# Minibinder design against translation initiation factor 6

The target was translation initiation factor 6 from Nitrososphaerota.

Target sequence: MDIIRLNVYRNPNIGIFLRSNDSHVLIPQGLSKNKVNIIKKYLDVSSLTISIGGSHLIGALTVMNNNAIMVSKLAEGYEIKKIEKQTGLNVVKLESKFTAIGNLIAVNDKGAIVSTLLTEKNVKQISESLQVTVKKMNISSINLAGALINATNKGAIVHPGITKKEIEIVSEVLKVNVEPATVNSGTPYVSSGITANSKNILVGNQTSGPELHILSKAFGI

Starting binder: SNFLVVDKDTIADMVEEAAKNGEKAKNYKLIIEILKKFLGVKDVKGLSPKEVEKLIKELIKKLKSPKNQKELKKILSKHLGVKEENIILDFQ

Predicted complex (target, then binder):
């Protein structure tokens, strides 16, 4: 497994712009051809250039595993149809009052940790669409589970304020080892700086050597 | 293996930060060495935004050369402690 340090839009918070599973990466417009090629090569996936509601904040506006893709209510019909056609996956608009659903949901193929801000109707929709067991909880009293946890089917990293008891719950739900971490030289909102799948990790280029070591440990390689 | 991507944006960020912050910029010594090596420029402190933009364009133009990319990898490796083989350059 490789870890690749790069930026998107000259911004080390790459996770707000990119979203990936093990088959596809969703990429905003305006990246060079070569940067797109590096992203798809090192994630070992096909790429799709898209917007969500006209926005470039793909990572903040989507949630994705290998079973399905959920998108913000901001998504336009033509965007949904294009994603469905190009990925072959079901695309479901989460019926939540919150638009930045990527900040509220952490998911892999086994489970999801979701913010207590979401309704029981939202939880049911997430469970059915992504085909996962869902646990509604906050991490260290912060209601942004998707921003605080980044998971693949190989491992997960989480905000360093997470308690030992919370690690046990998250690990049981996601069925992976969970490591407290930072990215980009101390950023505790770990999903902001990373896009990962079961194969490889992309992370912002301000990520330090010690942080890279923790990422390697967390994701099992 | 871990890899570092260095592209046009990486170079632009380093030059702009050095021009704005001088020796306080994170990679000041690195980018000054790069500028000196490829453009003969010794300092960027106090340059206007237009002068900085022109400098970045001229530097990127030089860095498209395979010969210069090989030399750039040596400079980056020395300053950043990343093996030359783990540096990905993209100046298309």
């Amino acid at each position: 497994m490789d870890i690749i340090r790069l930026n998107v839009y000259r911004n080390p918070n790459i996770g707000i712009f990119l979203r990936s599973n093990d088959s596809h990466v969703l990429i905003p417009q305006g990246l060079s051809k070569n940067k797109v090629n590096i992203i798809k090569k090192y994630l070992d996936v096909s790429s799709l250039t898209i917007s969500i509601g006209g926005s470039h904040l793909i990572g903040a506006l989507t949630v994705m595993n290998n079973n399905a893709i959920m998108v913000s209510k901001l998504a336009e019909g033509y965007e949904i149809k294009k994603i469905e056609k190009q990925t072959g996956l079901n695309v479901v608009k989460l019926e939540s009052k919150f638009t930045a659903i990527g900040n509220l949901i952490a998911v892999n193929d086994k489970g999801a940790i979701v913010s207590t801000l979401l309704t029981e109707k939202n939880v049911k929709q997430i469970s059915e669409s992504l085909q996962v067991t869902v646990k509604k909880m906050n991490i260290s009293s912060i209601n942004l589970a998707g921003a605080l946890i980044n998971a693949t089917n190989k491992g997960a990293i989480v905000h360093p304020g997470i308690t030992k008891k919370e690690i046990e719950i998250v690990s049981e739900v996601l069925k992976v080892n969970v490591e407290p971490a930072t990215v980009n030289s101390g950023t505790p909102y770990v999903s902001s700086g990373i896009t990962a799948n079961s194969k490889n990790i992309l992370v912002g280029n301000q990520t330090s050597g010690p942080e890279l070591h923790i990422l390697s440990k967390a994701f099992g390689i | 293996s871990n890899f570092l991507v260095v592209d046009k944006d990486t170079i632009a960020d380093m030059v702009e930060e050095a021009a704005k912050n001088g020796e306080k910029a994170k990679n000041y010594k690195l980018i000054i060495e790069i500028l000196k090596k490829f453009l003969g420029v010794k300092d960027v402190k106090g340059l206007s935004p237009k002068e900085v933009e022109k400098l970045i364009k001229e530097l990127i133009k030089k860095l498209k050369s395979p010969k210069n990319q090989k030399e750039l990898k040596k400079i980056l490796s020395k300053h950043l402690g990343v093996k030359e083989e783990n540096i990905i350059l993209d100046f298309q």

All structures and outcomes here were predicted by computer, and none was measured in the lab.

## The binder's first strand and first helix

Step 1 tried S1->G/F3->E/Q92->Y, and the predicted effect on binding was strongly unfavorable. Binder S1 and F3 had paired with the target's N-terminal strand through backbone hydrogen bonds, F3 had rested against target D2, I4 and Y42, and binder Q92 had touched target N34. The variant could not be placed reliably. A carboxylate beside target D2 and I4 was a plausible cause, though the substitutions were not separated.

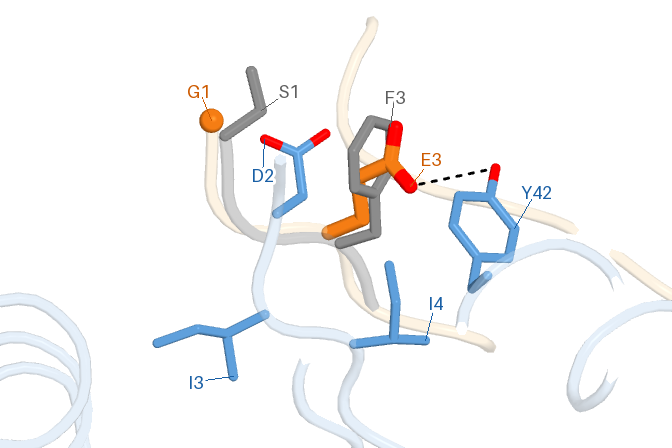
F3->E and S1->G by target D2, I3, I4 and Y42, with old side chains gray, new ones orange and target residues blue. Only one of the repeated predictions is pictured each time, with dashes for its possible hydrogen bonds; only those that persist from model to model count as bonds in the text.

In step 2, the binder bearing D9->T/E16->N/K26->L fell far below the starting design in predicted binding. On the first helix, D9 had lain against target R10 and E16 had formed a salt bridge with it, while loop residue K26 had grazed target S185 and Q206. No trustworthy complex emerged, perhaps because the helix had lost negative charge facing the arginine.

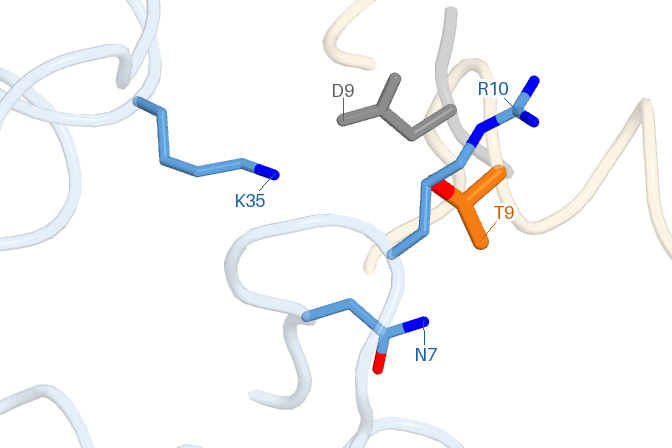
D9->T with target N7, R10 and K35.

Step 3 built F3->Y/D9->E/A12->T from the starting design and gave a stronger predicted binder, which became the working design. Binder Y3 kept the strand pairing and the contacts with target D2 and I4, though not with Y42 in this model. Binder E9 stayed against target R10 and added a salt bridge to target K35, while T12, like the alanine, only brushed R10. The longer reach of glutamate may have explained the gain.

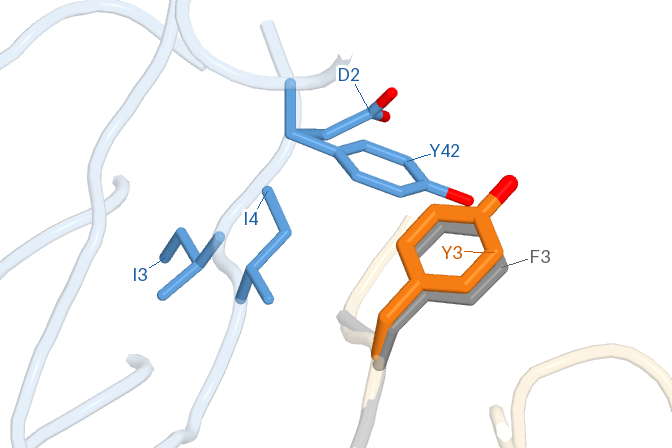
F3->Y with target D2, I3, I4 and Y42.

The D13->N variant of step 4 was expected to bind less strongly than the working design and was dropped. Binder residue 13, on the first helix, still lay against target R10, but its salt bridge became a hydrogen bond. Since asparagine has nearly the shape of aspartate, the missing charge was the likely cause.

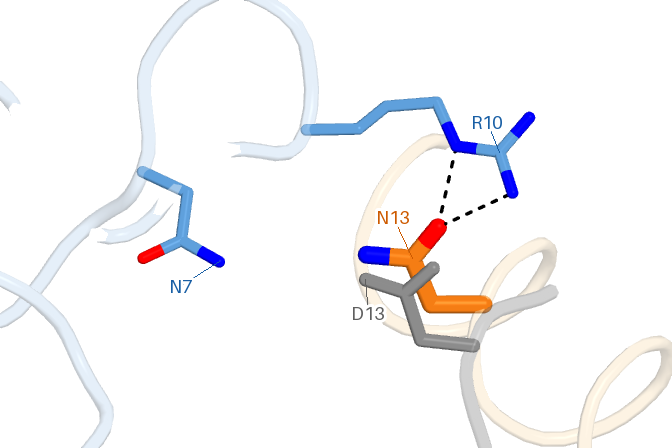
D13->N with target N7 and R10.

In step 5, V5->A/E16->S was modelled as binding much worse. Binder V5 had hydrogen-bonded to target R5 through its backbone and nestled against target L6 and I38, and binder E16 had paired with target R10. The variant's position on the target became uncertain. Either the smaller hydrophobic side chain or the lost charge could have been responsible.

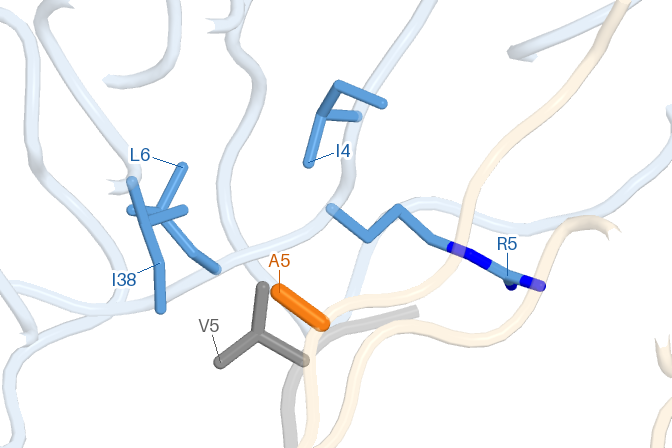
V5->A with target I4, R5, L6 and I38.

## The binder's C-terminus and the loop at position 26

For predicted binding, Q92->D in step 6 was beneficial, and it joined the working design. The binder's last residue made only glancing contact with target N34 both before and after, so the contacts did not explain the improvement.

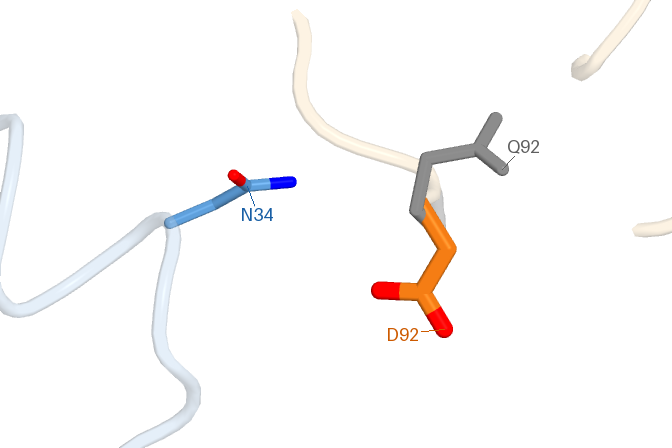
Q92->D with target N34.

Step 7 tried K26->R/L76->V, which had a favorable computed effect and was carried forward. Binder K26 had just reached target Q206, whereas R26 lay against it and hydrogen-bonded to target S185. Position 76, in the binder's fourth helix, made no lasting target contact with either side chain. Arginine's broad, donor-rich tip seemed the likelier contributor, though it was not tested alone here.

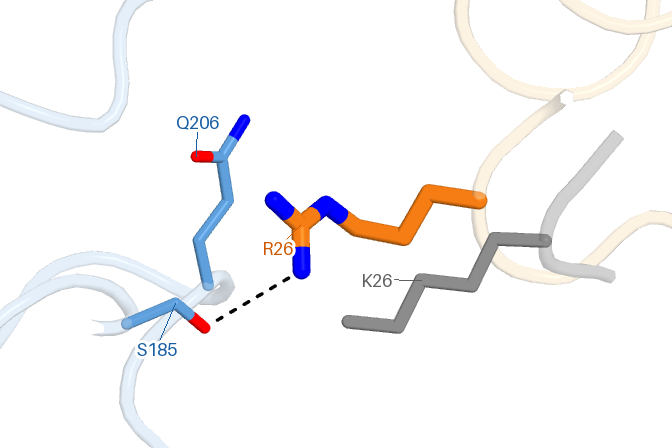
K26->R with target S185 and Q206.

## The helix facing target R10

In step 8, the binder bearing D13->N/E85->K performed like the working design in the predictions and was not kept. Binder N13 again gave up the salt bridge, but hydrogen-bonded to both the side chain and the backbone of target R10, which may have compensated. Binder loop position 85 had no consistent target contact before or after.

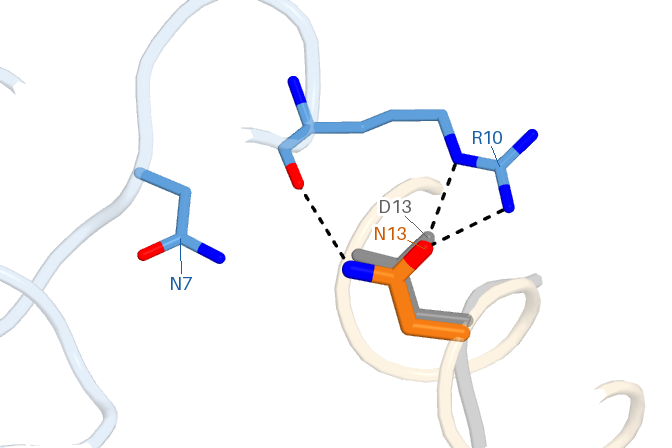
D13->N with target N7 and R10.

Step 9 built T10->D/D13->N/L47->Y from the working design and gave a weaker predicted binder. On the binder's first helix, D10 turned a faint contact with target N205 into a hydrogen bond, while N13 traded the salt bridge to target R10 for a hydrogen bond, without the backbone bond. Binder loop position 47 stayed off the interface. The bond to N205 apparently did not offset the other changes.

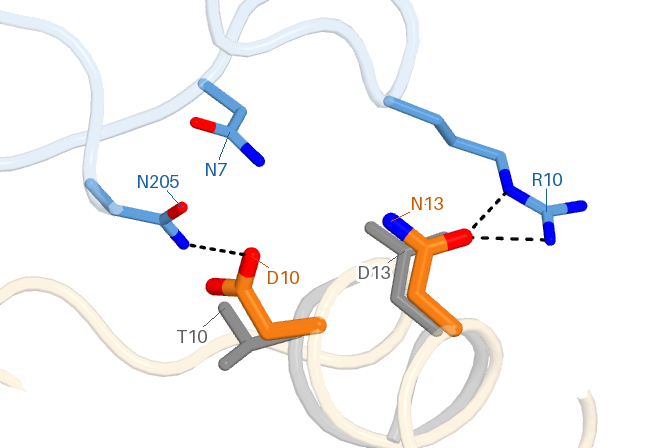
D13->N and T10->D with target N7, R10 and N205.

The D13->N/P49->K variant of step 10 was expected to bind about as strongly as the working design, which stayed unchanged. Binder N13 bonded to the side chain and backbone of target R10, and binder N2 settled against target L212. Position 49, in the binder's third helix, remained out of contact. Asparagine at 13 had thus broken even only when the backbone bond appeared, suggesting that this bond could stand in for the charge.

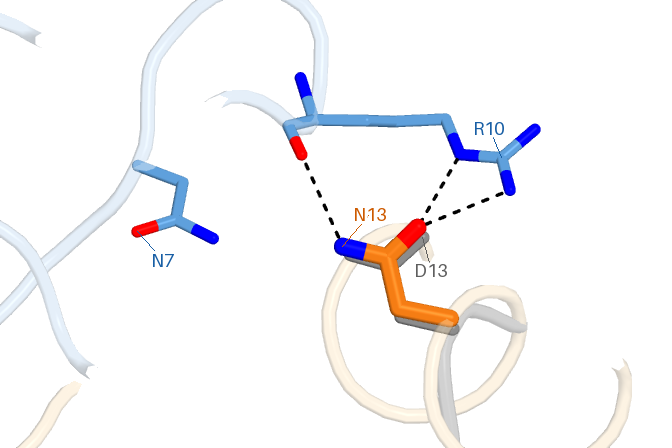
D13->N with target N7 and R10.

## The strand, helix and loop around target R5, R10 and Q206

In step 11, N2->F/L80->E was modelled as binding better and became the working design. Binder N2 had only skimmed target I3 and L212, but the phenylalanine ring lay against both, and against H213 and S216 on the same target helix as L212. In the binder's fourth helix, E80 formed a salt bridge with target R5 where leucine had made no lasting contact. Binder R26 also gained a hydrogen bond to target Q206. Both the added hydrophobic contact and the charge pair could have helped.

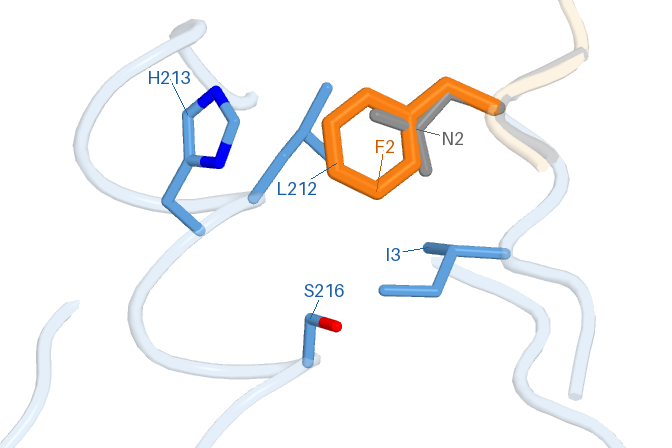
N2->F with target I3, L212, H213 and S216.

For predicted binding, E9->L in step 12 was severely detrimental. The binder's leucine still leaned on target R10 but could not form the salt bridge to target K35. This lone substitution suggested that charge, beyond simple contact, mattered between these basic residues.

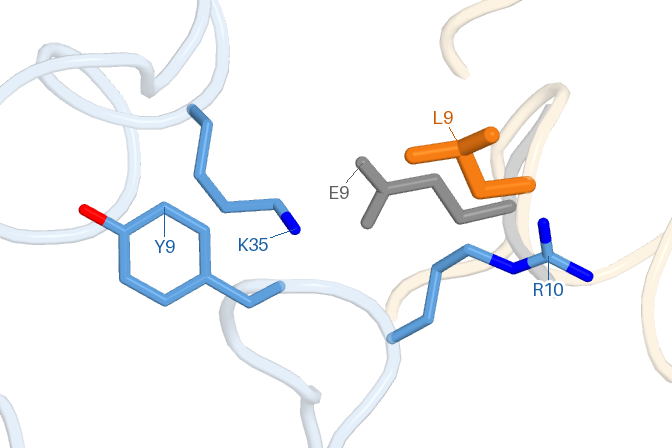
Binder E9->L with the target's Y9, R10 and K35.

Step 13 tried E9->Y/R26->Y, with a strongly unfavorable computed effect. Binder Y9 touched target R10 but lost the bridge to K35. Binder Y26 stayed against target Q206 and bonded to its backbone, but arginine's bonds to S185 and the Q206 side chain were gone. Binder D13 also made less contact with target R10. Given step 12, the change at position 9 might have accounted for much of the drop.

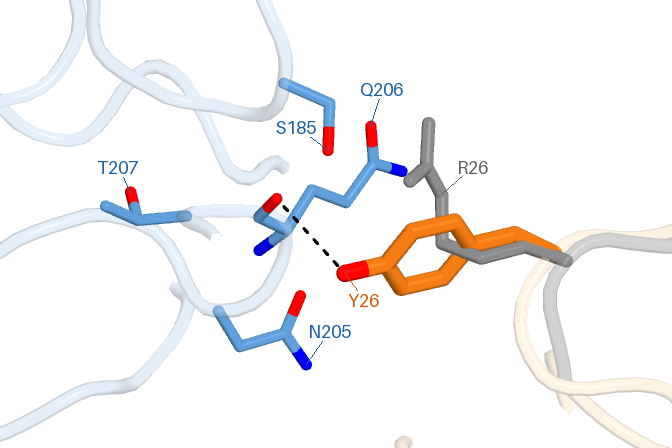
R26->Y with target S185, N205, Q206 and T207.

In step 14, the binder bearing F2->I/R26->E fell far short of the working design in predicted binding. Binder I2 kept contact with target I3 and L212 but did not reach H213 or S216. Binder E26, whose carboxylate could not donate hydrogen bonds as arginine had, lost its hold on target S185 and Q206. Either loss could have dominated.

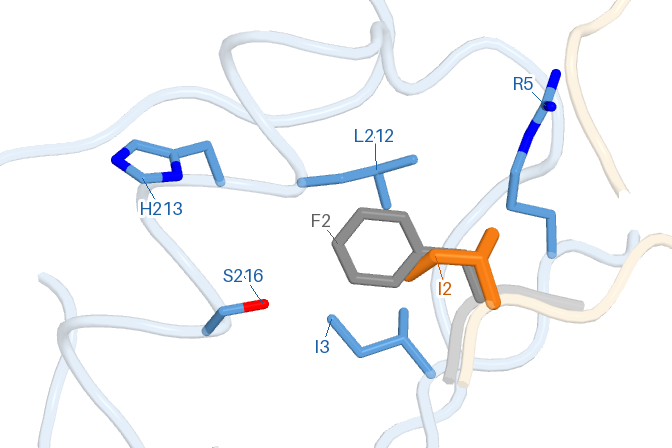
F2->I with target I3, R5, L212, H213 and S216.

Step 15 built R26->K/E51->Q from the working design and gave a weaker predicted binder. Binder K26 kept the hydrogen bond to target S185 but let go of Q206, and position 51, in the binder's third helix, had no stable target contact in either form. Together with step 7, this suggested that arginine's shape mattered as well as its charge.

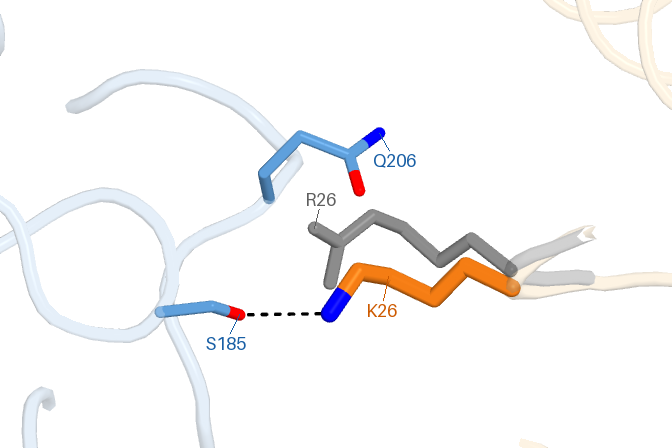
R26->K with target S185 and Q206.

The L4->Q/E9->P variant of step 16 was expected to bind less strongly. On the binder's first strand, Q4 replaced leucine's contact against target R5 with hydrogen bonds to R5 and N205. Binder P9 touched target R10 without bridging to K35, and binder R26 lost its bonds to target S185 and Q206. The drop was milder than with leucine or tyrosine at 9, possibly because glutamine's bonds partly compensated.

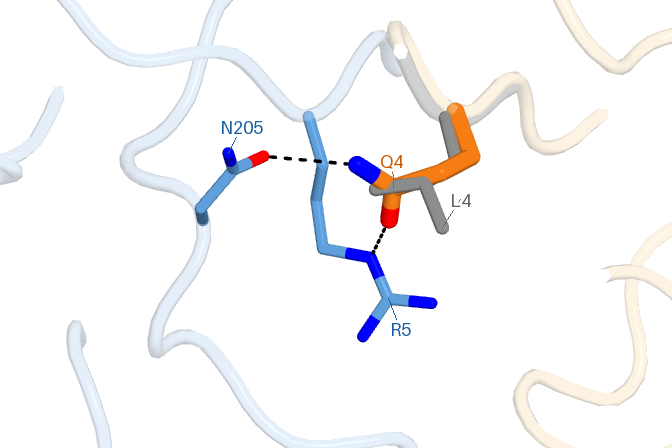
L4->Q with target R5 and N205.

In step 17, D13->Y was modelled as binding worse. The binder's tyrosine lay against target P12 and Q206, abandoning the salt bridge and contact with R10. Binder E9 gained a bond to the backbone of target R10, while binder R26 shifted its bond to the backbone of target Q206 and came close to the like-charged target R5. The ring's new contacts apparently did not repay the lost charge pair and the disturbed loop.

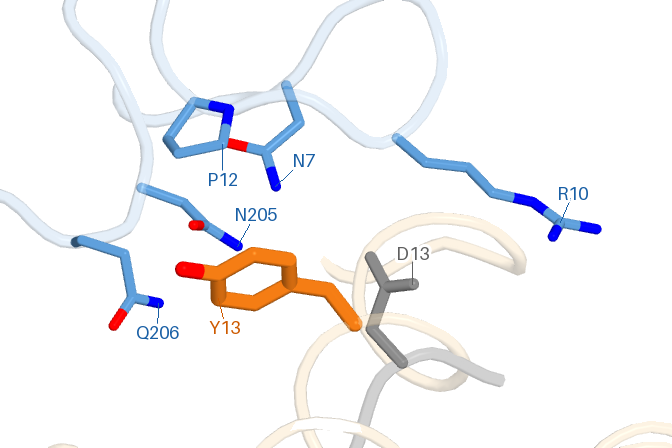
D13->Y with target N7, R10, P12, N205 and Q206.

## What the target wants from a binder

The best design came from step 11 and carried N2->F/F3->Y/D9->E/A12->T/K26->R/L76->V/L80->E/Q92->D. Its interface was modelled with confidence, and its predicted binding was far better than that of the starting design.

Final binder: SFYLVVDKETITDMVEEAAKNGEKARNYKLIIEILKKFLGVKDVKGLSPKEVEKLIKELIKKLKSPKNQKELKKIVSKHEGVKEENIILDFD

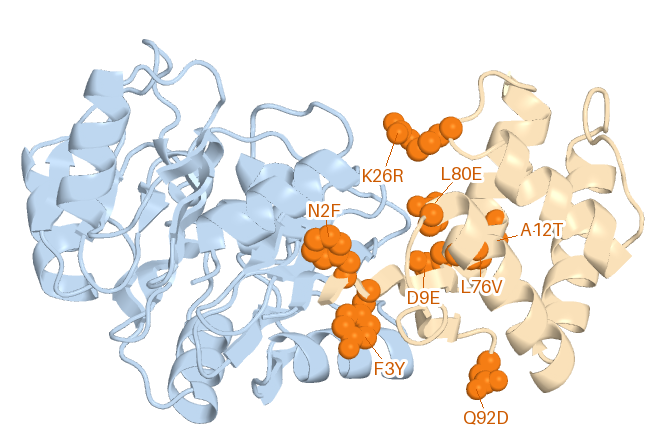
The final complex, with the target pale blue, the binder pale orange and side chains that differ from the start as orange spheres.

The predictions favored a binder strand paired backbone to backbone with the target's N-terminal strand through binder positions 1, 3 and 5. Around it they favored hydrophobic and aromatic side chains: F2 against target I3, L212, H213 and S216, Y3 against target I4 and Y42, and V5 against target L6 and I38. Binder I88 also met target I38 and Y42, and binder D90 bonded to target N34, though neither was varied.

The target's basic residues were matched by acids, with binder D7 and E9 at K35, D13 and E16 at R10, and E80 at R5. Single substitutions supported E9 and D13 most directly, and also favored aspartate over glutamine at 92 for unclear reasons. At binder position 26, the best designs had arginine, which could engage both target S185 and Q206.

The predictions argued against removing the charge at binder position 9, while uncharged residues at 13 at best broke even. With less certainty, since these changes came in combinations, they also argued against an acid at 3, smaller side chains at 2 or 5, losing the acid at 16, and replacing the arginine at 26.